# Side-chain swaps in a minibinder against a Bacillales HTH domain-containing protein

The target was an HTH domain-containing protein from Bacillales.

Target sequence: MSKKLFSNAEIQKLKQNPNVRNVSPRTSTYSNAFRHIFVARYLAGELPRAIFEAHHFDVTILGIKRVEQCASRWKKAYEKTVL

Starting binder sequence: DDDDDDDDGLDDDGDDDFDPEESAAFLRMILEMIRKFKKTNPEPSKETWKAFLKELEELARRFLNQ

Predicted structure:
Amino acid sequence: MSKKLFSNAEIQKLKQNPNVRNVSPRTSTYSNAFRHIFVARYLAGELPRAIFEAHHFDVTILGIKRVEQCASRWKKAYEKTVL
Amino acid sequence: DDDDDDDDGLDDDGDDDFDPEESAAFLRMILEMIRKFKKTNPEPSKETWKAFLKELEELARRFLNQ
Repeated sequence: MSKKLFSNAEIQKLKQNPNVRNVSPRTSTYSNAFRHIFVARYLAGELPRAIFEAHHFDVTILGIKRVEQCASRWKKAYEKTVL
Repeated sequence: DDDDDDDDGLDDDGDDDFDPEESAAFLRMILEMIRKFKKTNPEPSKETWKAFLKELEELARRFLNQ
């Protein structure tokens, strides 16, 4: 399933979240603290969707594909950095 | 058609960077907390689990703010 483009309204809503560093129609980036906390909760056994929802993200805006890709990328990047 | 999305190749690589020393220290702290919690709470209630996650995040944010 293809990545969803963000509408103008969706961009404005995402920018209100303190865990968002930058957002554009095609991309979203997140704070260093959120990424570390995400990996920590993921390692503890929490689902990626649940972690985003707990931090006040609307997964219908992000899309489940983007949420799962973040989980995979950040976990792999963390493992490469620490291991 | 999983690889043919309109990506334009515009990924933000900075989003994937983790500092090695910070990440290693953080991981050790987090894994210890998780291990200790699971040892004392093998089948936690939803309330116990939520309280643990809240404590985990509070300590994590303090650590990362150093």

Every structure and outcome below is a computational prediction, not a laboratory measurement.

## The N-terminal loop and the two binder helices

The first step combined D5Y, D8E, L27K and L56H, and predicted affinity sank far below that of the starting design, the first incumbent. No reliable pose emerged. Binder Leu27 had rested against target Tyr78 and Val82, and Asp8 had formed a salt bridge with target Arg26, while Asp5 and Leu56 had only grazed the target. A charged lysine may have suited the hydrophobic site poorly, but this step could not separate the swaps.

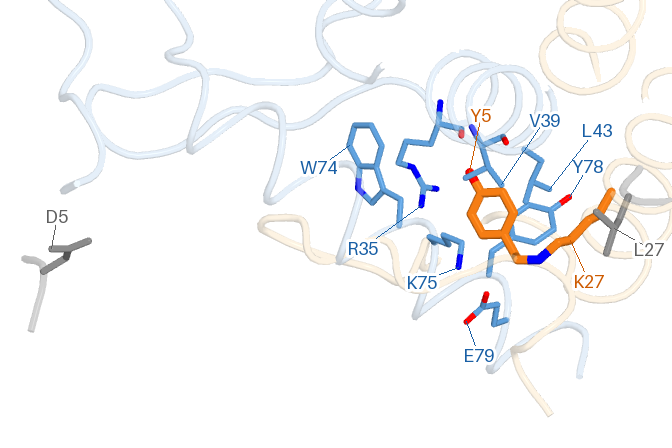
L27K and D5Y laid onto the earlier pose near target Trp74 and Tyr78, with old side chains in gray, new ones in orange and target residues in blue. The close-ups each come from a single predicted structure, whose polar contacts are dashed; only those that persist from model to model count as bonds in the text.

With D17E, modelled association seemed to hold, and the incumbent stayed. Both acids at this binder loop position made a backbone hydrogen bond to target Arg35, a contact that plausibly depends little on side-chain length.

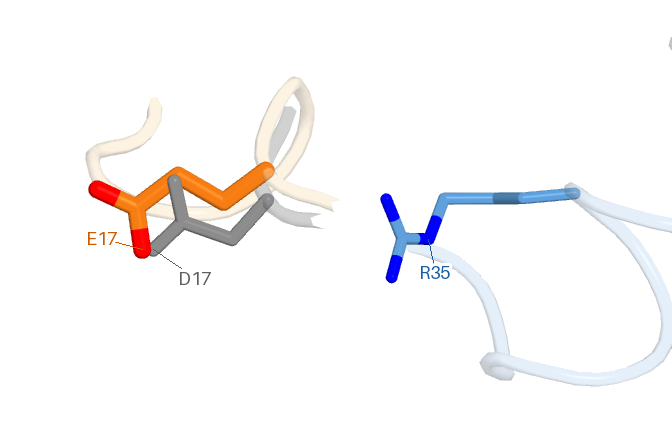
D17E beside target Arg35.

L53F, in the binder's second helix, lowered predicted affinity and was dropped. Phenylalanine lay against target Arg41 and Glu46, as leucine had. However, binder Ile34 lost its packing on target Ala44, and binder Glu57 its packing on Arg41, suggesting that the larger ring disturbed the surrounding fit.

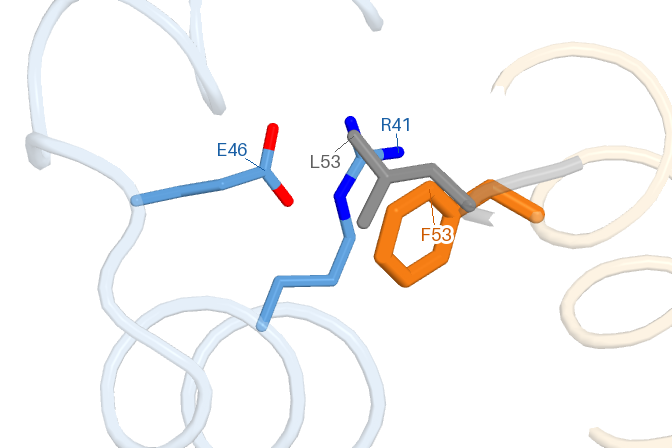
L53F beside target Arg41 and Glu46.

For D6N, the prediction was essentially unchanged binding, and the swap was not kept. Neither residue held a steady contact from this part of the binder loop, so the charge probably mattered little.

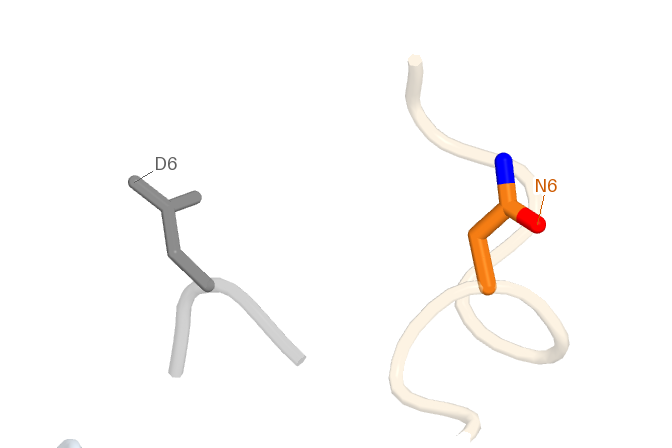
D6N, with the old binder laid onto the new pose and no target residue close enough to draw.

The affinity of the variant carrying D12N, D19N, E57Q and R61N was predicted to fall below the incumbent's, and it was discarded. Binder Gln57 still hydrogen-bonded to target Arg41 and His55 but lacked glutamate's salt bridge to Arg41. Asn61 and Asn12 only brushed target Ile37 and Thr29, respectively, where their predecessors had packed, and position 19 lost a faint touch on target Thr81. Several small losses may have added up.

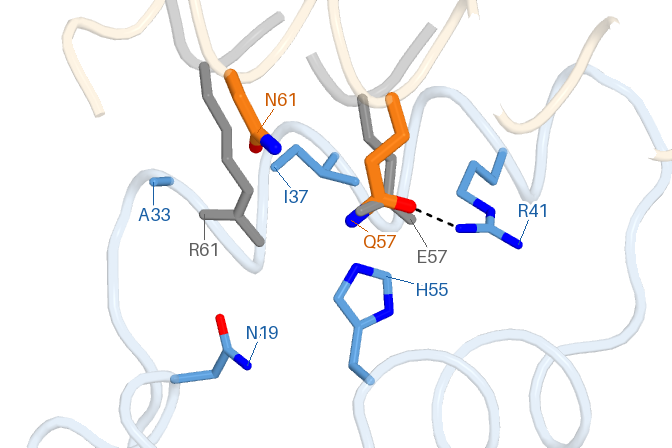
E57Q and R61N near target Ile37, Arg41 and His55.

With D5L, computed association appeared steady, leaving the incumbent in place. Binder Asp5 had only skimmed the target's N-terminus, and leucine found no lasting partner. The salt bridge from binder Asp8 to target Arg26 vanished, as it had in the other neutral steps, so it was probably dispensable.

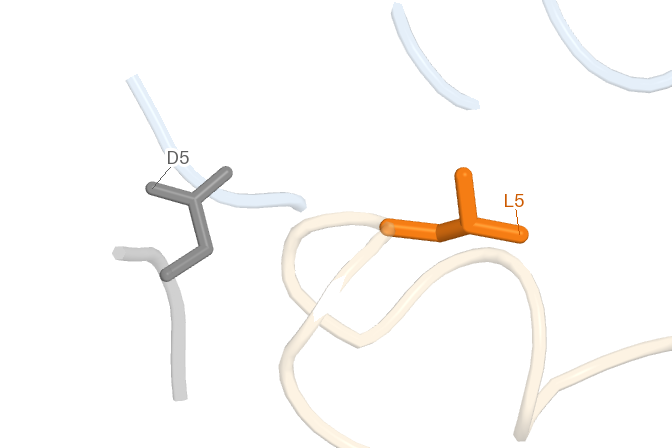
D5L, with the old binder laid onto the new pose and no target residue within drawing range.

## Around target His36 and Tyr78

F18Y reduced predicted affinity and was set aside. Binder Phe18, just before the first helix, had nestled among target Arg35, His36, Trp74, Ala77, Tyr78 and Thr81. Tyrosine kept no steady contact, and the pose shifted. The site may have lacked room or a hydrogen-bonding partner for the added hydroxyl.

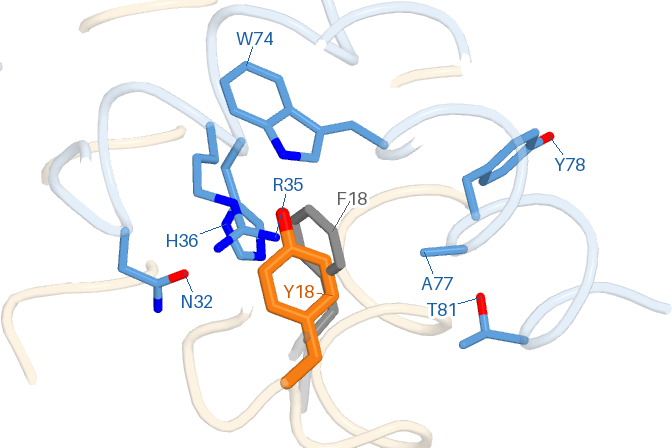
F18Y near target Arg35, His36, Trp74 and Tyr78.

For G14Y, D16L, D17W and L64E together, the prediction was weaker binding, and none was retained. The pose moved, with binder Trp17 on target Ala77, Tyr78 and Thr81, and Tyr14 without a stable partner. Binder Leu16 packed on target Arg35, replacing a salt bridge to target Arg73. In the second helix, Glu64 lost leucine's packing on target His36 but lay against target Ser31 and Ala33, hydrogen-bonding to the latter's backbone. The new contacts apparently did not make up for the old arrangement.

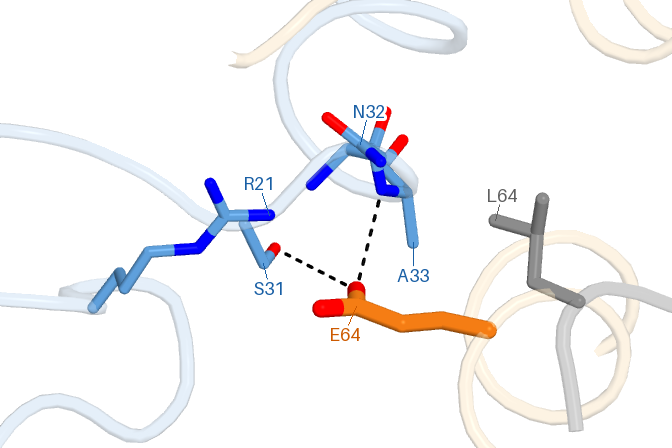
L64E near target Ser31, Asn32 and Ala33, with the old binder laid onto the new pose.

The L27Y variant's predicted affinity rose far above the incumbent's, and it became the new incumbent. Leucine, in the binder's first helix, had reached target Tyr78 and Val82. Tyrosine spread across target His36, Val39, Ala40, Leu43 and Tyr78 and hydrogen-bonded to the His36 backbone. Its ring probably filled a hydrophobic groove that leucine had only partly occupied, with the hydroxyl anchoring it.

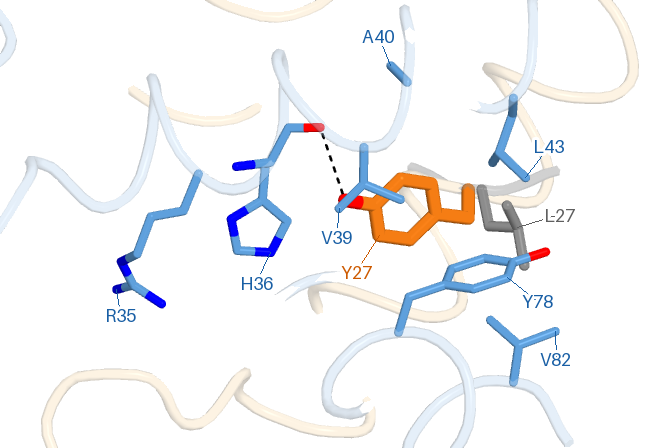
L27Y among target His36, Val39, Ala40, Leu43 and Tyr78.

With D6A, D16R, S23A and E57S, modelled association seemed unchanged, and the swaps were not adopted. Binder Ala23 lost serine's hydrogen bond to target His36, while Ser57 kept only a hydrogen bond to target Arg41. Binder Arg16 gave up aspartate's contacts with target Arg35, Arg73 and Trp74, and Ala6 merely grazed target Thr29. The pose shifted and binder Asp15 found target Ser31 and Asn32, but the contacts did not clearly explain why so many losses were tolerated.

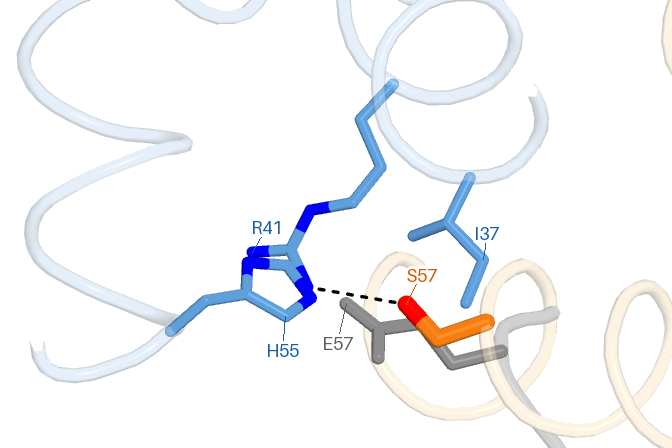
E57S near target Ile37, Arg41 and His55.

## The loop and the margins of the interface

D12E neither raised nor lowered predicted affinity appreciably, so the incumbent remained. Binder Asp12 had only glanced off target Thr27, and the longer glutamate made no persistent contact, leaving little to gain or lose.

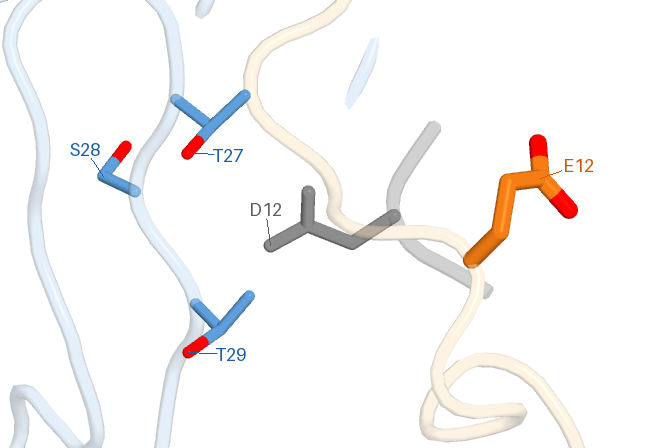
D12E near target Thr27, Ser28 and Thr29.

The prediction for D12Q, D15W, L53H and R61H was reduced binding, and the set was dropped. In a shifted pose, binder Trp15 exchanged aspartate's salt bridge with target Arg21 for packing on target Arg35, His36, Trp74 and Ala77, much of the surface used by binder Phe18. His53 left target Arg41 for target Ala44, His61 stayed on target Ile37, and Gln12 had no steady partner. Competition for the Phe18 site was one possible cause, though no swap was tested alone.

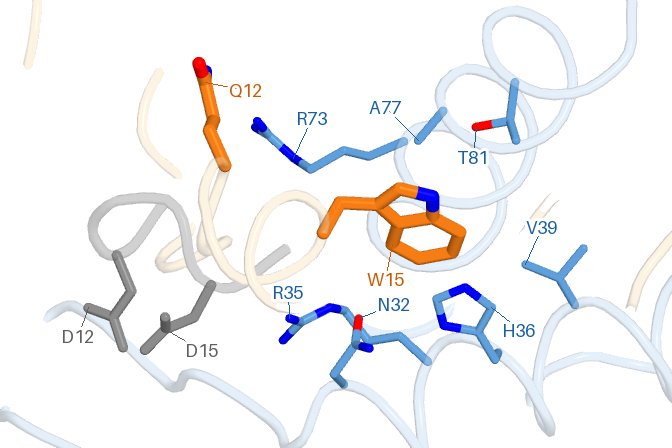
D15W and D12Q, with the old binder laid onto the new pose and target Arg35, His36 and Ala77 among the residues drawn.

## The binder's first helix and the residue stretch before it

The Y27K variant's affinity was predicted to drop far below the incumbent's, and tyrosine was retained. Binder Lys27 lay against target Tyr78 and Val82, with a backbone hydrogen bond to Tyr78, but abandoned target His36, Val39, Ala40 and Leu43. A flexible, charged chain was probably a poor substitute for a ring in this groove. Lysine here may also have contributed to the first step's outcome.

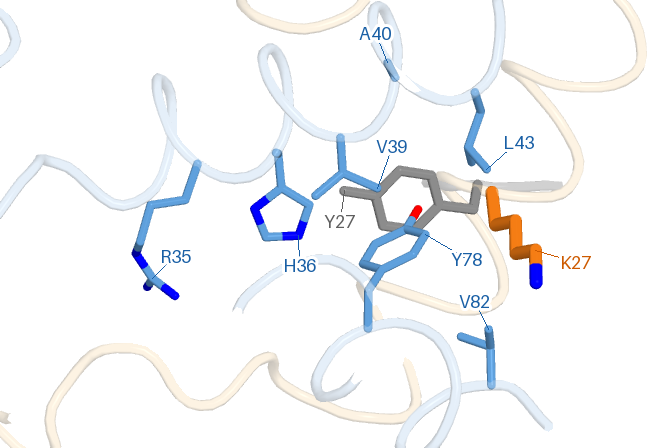
Y27K near target His36, Leu43, Tyr78 and Val82.

With A24R, predicted association improved, and this variant became the incumbent. Binder Ala24 had scarcely reached target Thr81, whereas arginine hydrogen-bonded to its backbone. Binder Phe18 and Pro20 also gained packing on Thr81. The long donor side chain may have secured this end of the target helix, where backbone carbonyls tend to be exposed.

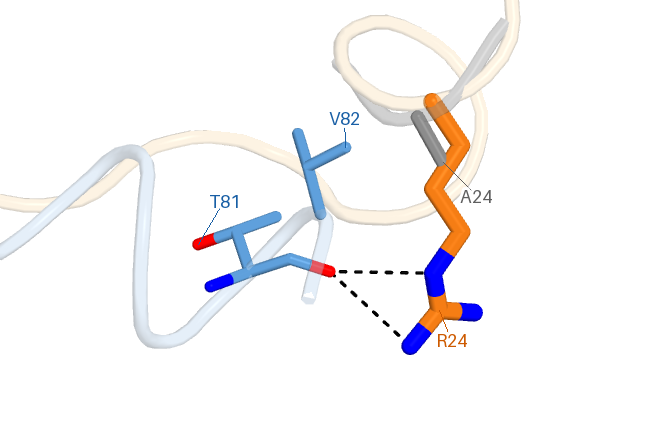
A24R beside target Thr81 and Val82.

F18L left predicted affinity about level and was not carried forward. Binder Leu18 kept only target His36 from phenylalanine's broad set of partners. The pose shifted, and the binder loop formed new polar contacts with target Asn32, His36 and Arg73. These may have compensated, so broad packing at position 18 did not appear essential in this background.

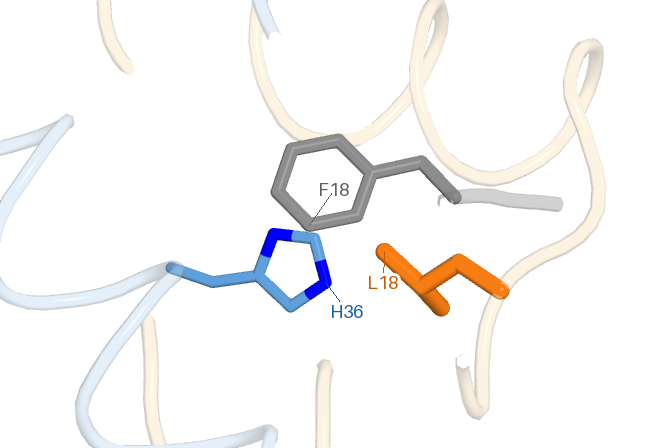
F18L beside target His36, with the old binder laid onto the new pose.

## Polar contacts along the helices and loop

For D3N, L10Q, L31R and E57D, the prediction was enhanced binding, and all four entered the incumbent. Binder Arg31 hydrogen-bonded to target Tyr78, which leucine had hardly reached. The shorter Asp57 preserved the salt bridge to target Arg41 and the hydrogen bond to target His55, while shedding packing on His55 and Ile37. Gln10 lost leucine's packing on target Arg66, and position 3 remained unengaged. The Arg31 bond was a plausible contributor, but its effect was not isolated.

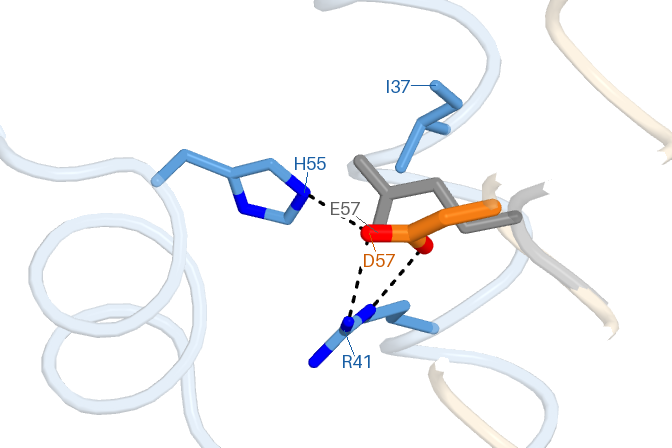
E57D near target Ile37, Arg41 and His55.

In this new background, the D17E variant's predicted affinity stayed level with the incumbent's, and aspartate was kept. Binder Asp17 had no steady contact, and glutamate only brushed target Arg35. Neighboring loop residues traded partners, consistent with a mobile segment that had several comparable arrangements.

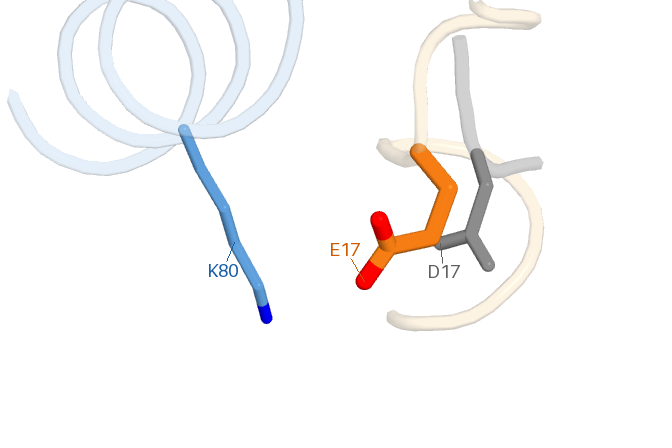
D17E with target Lys80.

## The resulting interface

The best design carried D3N, L10Q, A24R, L27Y, L31R and E57D. Its predicted binding was far better than that of the start, and its interface was modelled with confidence.

Final binder sequence: DDNDDDDDGQDDDGDDDFDPEESRAFYRMIREMIRKFKKTNPEPSKETWKAFLKELDELARRFLNQ

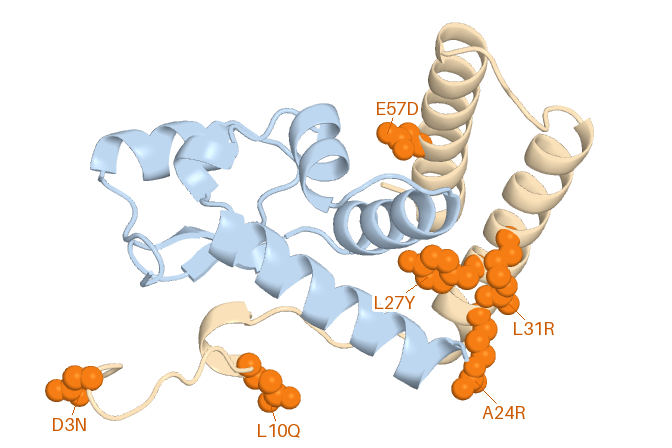
The whole final complex, with the target in pale blue, the binder in pale orange and side chains that differ from the start as orange spheres.

Above all, the predictions favored tyrosine at binder position 27, filling the groove between target His36, Val39, Ala40, Leu43 and Tyr78 and bonding to the His36 backbone. They also favored arginine at position 24, reaching the backbone of target Thr81. Arg31 toward target Tyr78 and Asp57 toward target Arg41 and His55 were supported only as part of a group, and a variant with serine at 57 held level.

Nonpolar packing completed the modelled interface. Binder Phe18 lay near target His36 and Tyr78, where leucine was tolerated. Binder Phe26, Ile30, Ile34 and Trp49 covered target Ala40 and Ala44, and binder Ala60 and Leu64 met target Ile37 and Ala33, though these positions were not varied alone.

The predictions disfavored lysine at binder position 27, tyrosine at 18 and phenylalanine at 53. Both combinations that placed tryptophan in the loop also fared worse, while single swaps at loop positions 5, 6, 12 and 17 made little predicted difference.